# Editing a nanobody against an acyl-CoA thioesterase

The starting design is a 116-residue nanobody (VHH) modelled against an acyl-CoA thioesterase from Micrococcaceae, or possibly one domain of that enzyme. Every structure and binding effect described here is computed, and none is measured.

Target: MPERFEMLIPLRWSDQDVNGHINNARIVTLMEEARVRWLNIKAAADGLDSFRCPKVVASLNVEYKKPVSYEDELKLVLDISRVGNGSFTVRHTGIQEGATVFTGTTVVVPLDPESNRPRKLTAAETAYLARYAETAPVAS

Starting design: EVKLVESGGGLVQPGGSLRLSCAASGSLSGFRIVGWYRQTPGKQRDLVADITSGDSLIYGDSVKGRFTISRDNTKNTVYLQMNSLKPEDTAVYYCYGLTPDYTLYWGQGTQVTVSS

A model of the two together, with the target as the first chain:
């Protein structure tokens, strides 16, 4: 069974729009907060130190399913929808009250810390990400 | 160079309380996230709690309501108040900090043992 990264994300009162819902742009920031806690912190705790290297977002997509309420707990569930040679795609699912309120995908590209250019994933990185994927890594 | 040093661990009876401290040798306010992970023997490290520079708090499910994370930037110290301790809280507790450039610092850990 593929692993998932899950966490409750704190919401700020000040992030509400005039309708009392969490601002759509803020949702993108909440997705980043979850990715950082998984890929930078938890991955290191799991023994994958190489993900300390810089990573950039090449593309991001968000589908807003329902308004995100400040007053309800927001859970983010993250997994991997694709692993390539030099990139991978993180799938985000936002959940309130047992219902999906948003989904999103982020294409992440690791950088070489000395050159600051895109680099290939290491075998260890690919294996780590594969634990969270339902599909096999894409061959080059 | 920043170093993180944990203290306050020890042996405590079930239902007891313990306060962990994590002293930073540099500025604590320079961290984007500071917090605690723990490692139970034979298991991977699990998140206990963390706090952002904007004072947003996250707790692991197993400790929510029993543990409280806080920080004092003037003393460069992060605290973990642990109440209602259970045998399953026995672990090595590691302080960590993440800087805005995504550099991750770990302490060496402090042992907490909950046993009669």
């Amino acid at each position: 069974m593929p692993e998932r990264f899950e966490m409750l994300i704190p919401l700020r009162w000040s992030d509400q729009d005039v309708n009392g819902h969490i601002n759509n742009a803020r949702i993108v920031t909440l997705m980043e907060e979850a990715r950082v806690r998984w890929l930078n912190i938890k991955a290191a705790a799991d023994g994958l130190d190489s993900f300390r290297c810089p990573k950039v977002v090449a593309s991001l997509n968000v589908e807003y399913k329902k308004p995100v309420s400040y007053e309800d707990e927001l859970k983010l569930v993250l997994d991997i929808s694709r692993v390539g040679n030099g990139s991978f795609t993180v799938r985000h699912t936002g959940i309130q009250e047992g219902a999906t309120v948003f989904t999103g995908t982020t294409v992440v590209v690791p950088l070489d810390p000395e050159s600051n250019r895109p680099r290939k994933l290491t075998a260890a990185e690919t294996a780590y990400l594969a634990r969270y994927a339902e599909t096999a890594p894409v061959a080059s | 160079e920043v170093k993180l040093v944990e203290s306050g661990g020890g042996l405590v009876q079930p239902g007891g309380s313990l306060r962990l401290s994590c002293a930073a040798s540099g500025s604590l306010s320079g961290f984007r996230i500071v917090g605690w992970y723990r490692q139970t023997p034979g298991k991977q490290r699990d998140l206990v709690a963390d706090i952002t520079s904007g004072d947003s708090l996250i707790y692991g499910d197993s400790v929510k309501g029993r543990f409280t994370i806080s920080r004092d930037n003037t003393k460069n110290t992060v605290y973990l108040q642990m109440n209602s301790l259970k045998p399953e809280d026995t672990a090595v507790y590691y302080c960590y900090g993440l800087t805005p450039d995504y550099t991750l610092y770990w302490g060496q850990g402090t042992q907490v043992t909950v046993s009669s």

Numbering is sequential along each chain, not by an antibody scheme. The binder lies across a helical stretch of the target, with its Y37, Y96, L98 and L104 gathered around target I41. Binder D50 forms a salt bridge with target R37, and CDR2 extends to target M7 and P10.

Every edit is to the binder. Each mutant is built on and compared with the baseline, the best design so far.

## 1. R32→Q and Y96→G

Binder R32, in CDR1, forms a salt bridge with target E32, and Y96, in CDR3, rests against target I41. The double mutant shows reduced predicted binding.

Q32 only grazes target V36, and G96 makes no lasting contact. Losing a charge pair or hydrophobic cover could explain the drop, but the edits cannot be separated. Neither is kept.

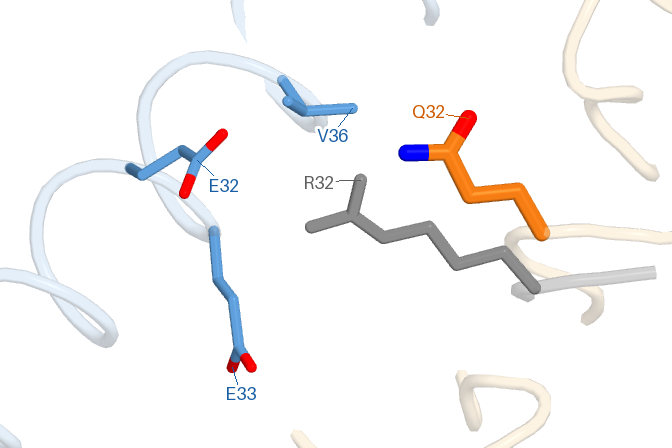
R32→Q near target E32, E33 and V36, with the old side chain gray, the new one orange and target residues blue. Each close-up shows one of several predicted models, with close polar atoms joined by dashes; the text follows the consensus of the predictions, so the two can differ.

## 2. Y102→M

Binder Y102, in CDR3, hydrogen-bonds to target E32 and leans on target V36. Y102→M makes computed binding about the same.

Methionine keeps the V36 contact but gives up the hydrogen bond, which suggests that bond adds little. The baseline stands.

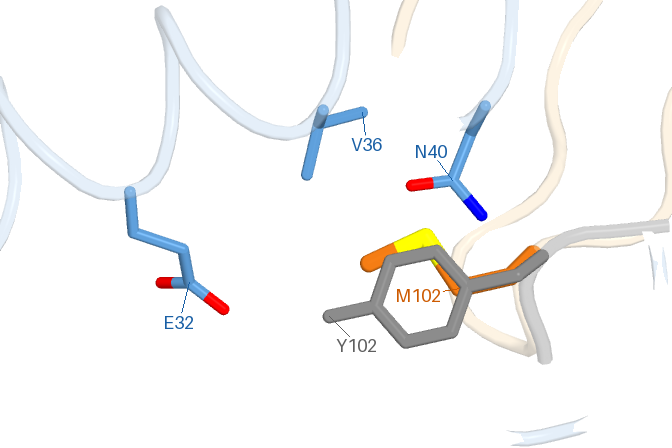
Y102→M near target E32, V36 and N40.

## 3. P100→F and Y102→N

In CDR3, binder P100 has no consistent contact, while Y102 touches target E32 and V36. With both edits, the binder is predicted to bind more readily.

F100 also stays clear of the target. N102 makes a hydrogen bond involving the backbone with target N40, and binder L98 gains contact with target V36. The loop may settle more comfortably, though neither edit can be credited alone. Both enter the baseline.

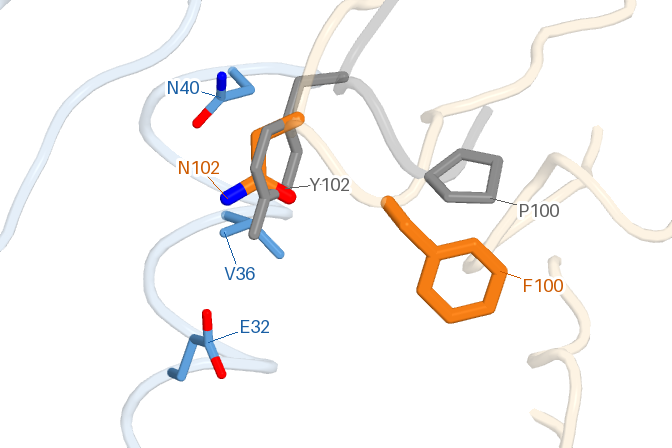
Y102→N and P100→F, with target E32, V36 and N40.

## 4. Y96→W

Binder Y96 lies against target I41. According to the prediction, the mutant binds about as well as the baseline.

Tryptophan covers I41 too, while binder I33 and S56 lose some packing. Either aromatic ring apparently serves, and Y96 stays.

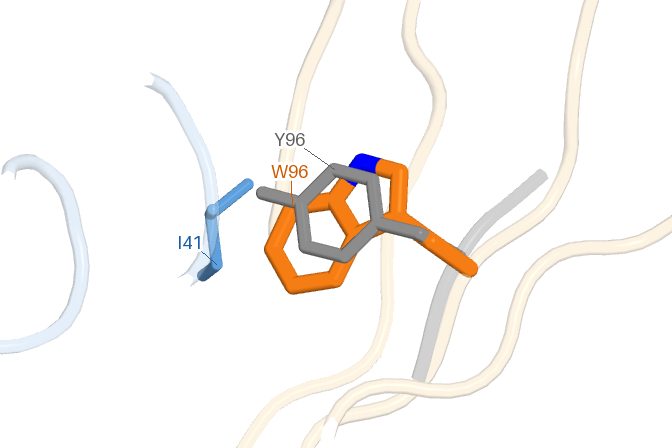
Y96→W beside target I41.

## 5. T52→L and L104→P

Binder T52, in CDR2, brushes target R37. L104, in CDR3, contacts target I41 and R52 and shares a backbone hydrogen bond with the latter. With these edits, the modelled binder appears to bind far less tightly.

L52 only skims the target. P104 still touches target R52 but loses I41 and the hydrogen bond, as proline has no backbone NH to donate. Those losses are plausible causes, although L52 may contribute. Both edits are dropped.

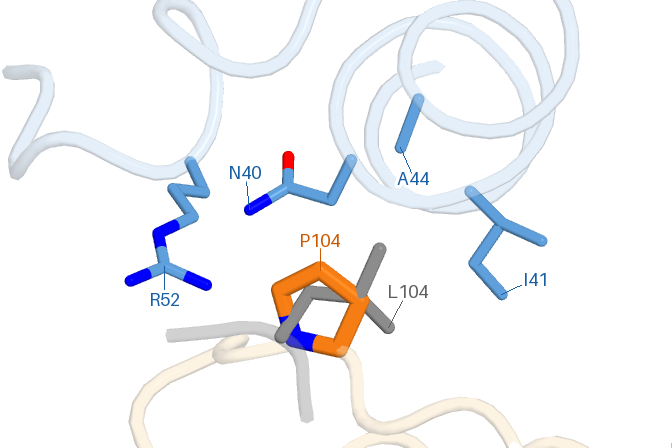
L104→P with target N40, I41, A44 and R52.

## 6. L104→Y

Binder L104 sits against target I41 and R52. The predicted call on this edit is that it greatly reduces binding.

No reliable bound arrangement emerges, so the new contacts are unknown. A space that suits leucine may not accept a rigid ring. L104 remains.

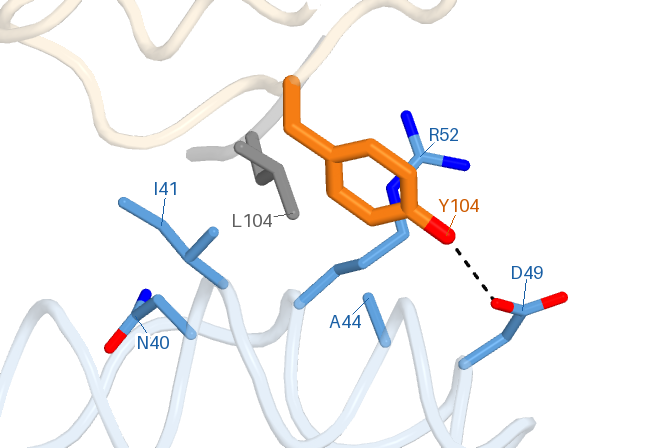
L104→Y with target N40, I41, A44, D49 and R52.

## 7. I33→T and D50→V

Binder I33, in CDR1, contacts target R37 and I41, and D50, in CDR2, pairs with the charge of R37. This mutant shows sharply reduced predicted binding.

Its placement on the target is uncertain. Threonine offers less hydrophobic surface and valine cannot form a salt bridge, so either edit could be responsible. Neither is carried forward.

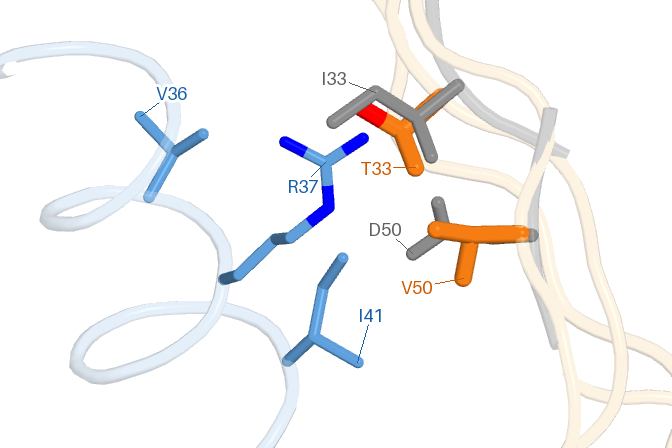
I33→T and D50→V laid onto the earlier design's pose, with target V36, R37 and I41.

## 8. N102→T

Binder N102 has a hydrogen bond to target N40 through the backbone. N102→T makes computed binding weaker.

Threonine loses that bond and only lightly touches target N40, R52 and P54. Branching close to the backbone may disturb the loop shape that asparagine allows. N102 is retained.

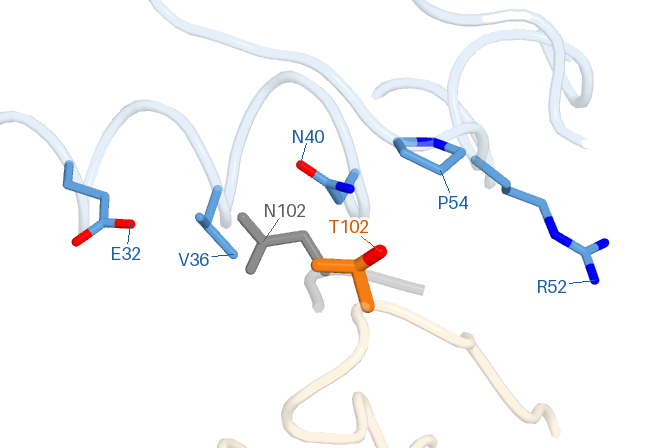
N102→T with target E32, V36, N40, R52 and P54.

## 9. R32→Y

Binder R32 holds its salt bridge to target E32. After this edit, the binder is predicted to bind more readily.

Tyrosine settles on target V36, and binder S56 gains hydrogen bonds to target R26 and E33, though some packing on target P10 and R37 is lost. Covering a hydrophobic patch may be worth more than a salt bridge that competes with water. The glutamine in mutant 1 hardly reached that patch. Y32 joins the baseline.

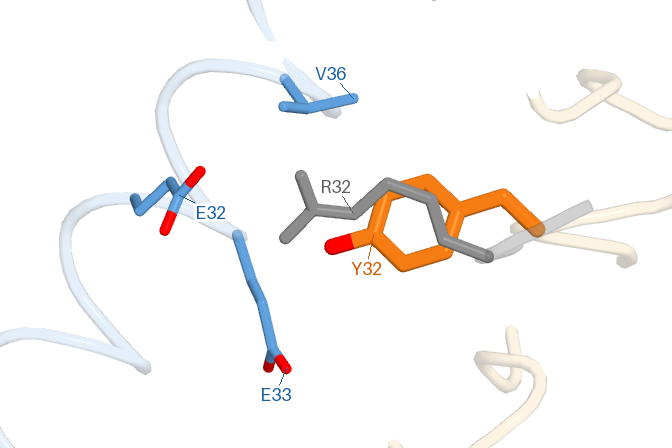
R32→Y near target E32, E33 and V36.

## 10. T52→S and I58→N

In CDR2, binder T52 grazes target E33 and R37, while I58 contacts target M7 and R37. According to the prediction, the mutant binds worse than the baseline.

Both new residues keep those contacts. However, binder Y59 loses its backbone hydrogen bond with target L8, and binder D61 approaches the like-charged target E6. A shift of CDR2 caused by either edit may account for the drop. Both are discarded.

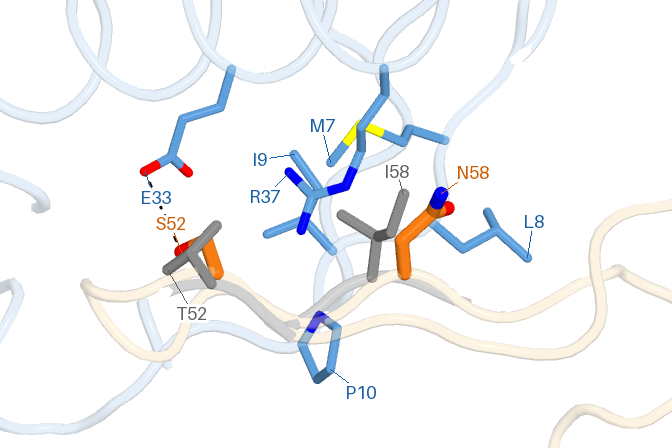
I58→N and T52→S with target M7, L8, I9, P10, E33 and R37.

## 11. I58→T

Binder I58 touches target M7, in a strand, and target R37, in a helix. With I58→T, the modelled binder appears to bind much less tightly.

Threonine makes only glancing contacts, and binder Y32 and D50 lose packing on target V36 and R37. A polar, branched side chain may sit poorly here and unsettle the wider interface. The baseline is unchanged.

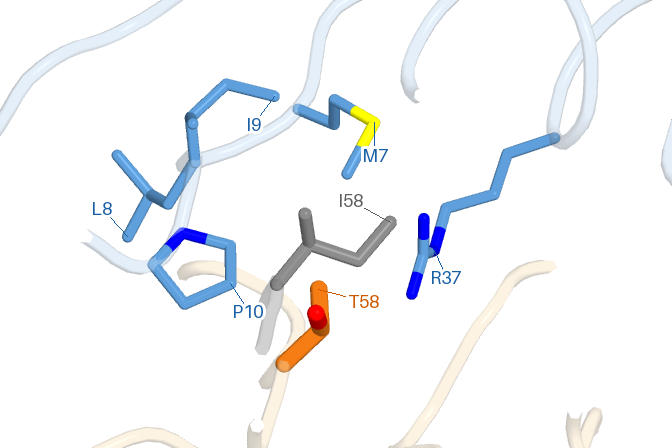
I58→T with target M7, L8, I9, P10 and R37.

## 12. I58→L

The baseline's I58 meets target M7 and R37. The predicted call is that I58→L greatly reduces binding.

Leucine touches the same residues, but the backbone bond between binder Y59 and target L8 disappears. Since leucine and isoleucine are similarly hydrophobic, shape is the likelier problem. The edit is dropped.

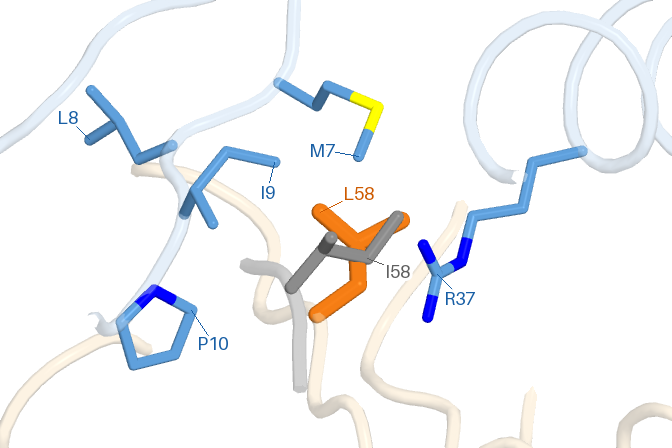
I58→L with target M7, L8, I9, P10 and R37.

## 13. I58→A

This edit also replaces binder I58, against target M7 and R37. The mutant shows improved predicted binding.

Alanine still reaches both. Binder T52 now rests on target E33, and binder D46 forms a salt bridge with target K42. The site may be crowded, so that a lone methyl group fits better than any branched side chain tried, even threonine. Size alone does not explain the order among the others. A58 enters the baseline.

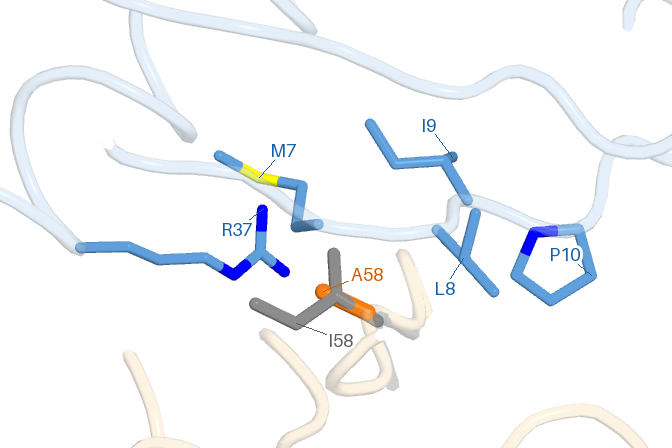
I58→A with target M7, L8, I9, P10 and R37.

## 14. L104→H

Binder L104 is nestled against target I41 and R52. L104→H makes computed binding far weaker.

As with tyrosine, no trustworthy pose results. Together with the proline mutant, this suggests a need for leucine's flexible, nonpolar shape. L104 stays.

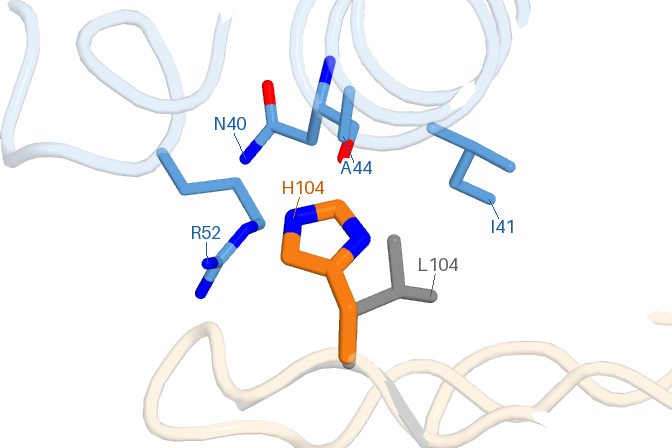
L104→H laid onto the earlier design's pose, with target N40, I41, A44 and R52.

## 15. Y59→E

Binder Y59, in CDR2, bonds backbone to backbone with target L8 and lies on target P10. With glutamate there, the binder is predicted to bind much as before.

E59 preserves both interactions and adds packing on L8. The backbone probably matters more here than the side chain. Y59 is kept.

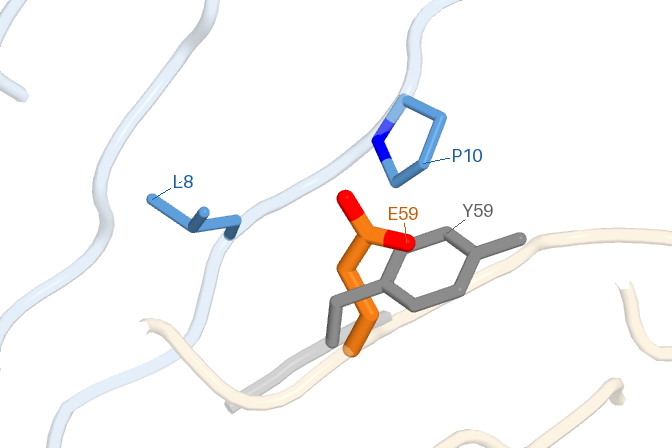
Y59→E beside target L8 and P10.

## 16. S56→N

Binder S56, in CDR2, hydrogen-bonds to target R26, E33 and R37. According to the prediction, the mutant binds about the same as the baseline.

Asparagine trades the bond to target R26 for one to target R12, keeps the others, and rests on target L30 and E33. One polar network seems to replace another of similar value, and S56 remains.

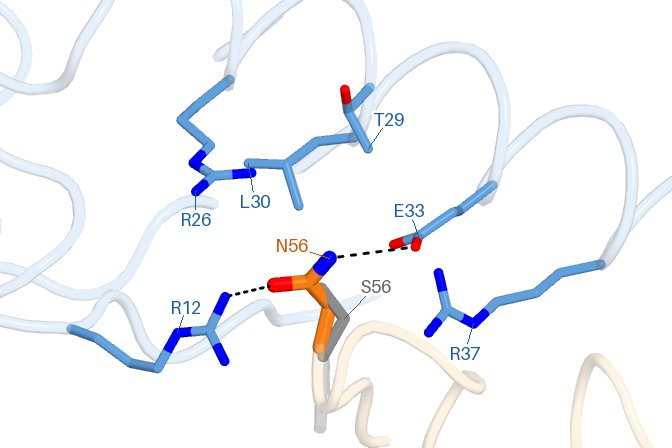
S56→N with target R12, R26, T29, L30, E33 and R37.

## The resulting design

The best design is mutant 13, carrying R32→Y, I58→A, P100→F and Y102→N. It has a confidently modelled interface and is predicted to bind far better than the start.

Final design: EVKLVESGGGLVQPGGSLRLSCAASGSLSGFYIVGWYRQTPGKQRDLVADITSGDSLAYGDSVKGRFTISRDNTKNTVYLQMNSLKPEDTAVYYCYGLTFDNTLYWGQGTQVTVSS

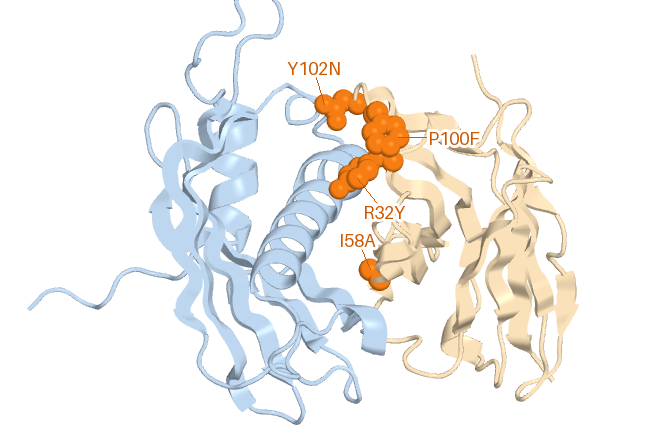
The final complex, with the target pale blue, the binder pale orange and side chains that differ from the start as orange spheres.

## What this target wants

The predictions favor hydrophobic cover for target I41, supplied by binder I33, Y37, Y96, L98 and L104. Position 96 accepts either tyrosine or tryptophan, whereas every mutant replacing L104 fares far worse. At binder position 32, tyrosine on target V36 is favored over arginine paired with target E32.

Around that core, the favored design pairs binder D50 with target R37 and binder D46 with target K42, though neither salt bridge is tested alone. Asparagine suits binder position 102, beside target N40, and either serine or asparagine suits position 56. In CDR2, the predictions favor alanine at 58 and an intact backbone bond from 59 to target L8.

They disfavor branched side chains at binder position 58, threonine at 102, rings at 104, and giving up I33 and D50 together.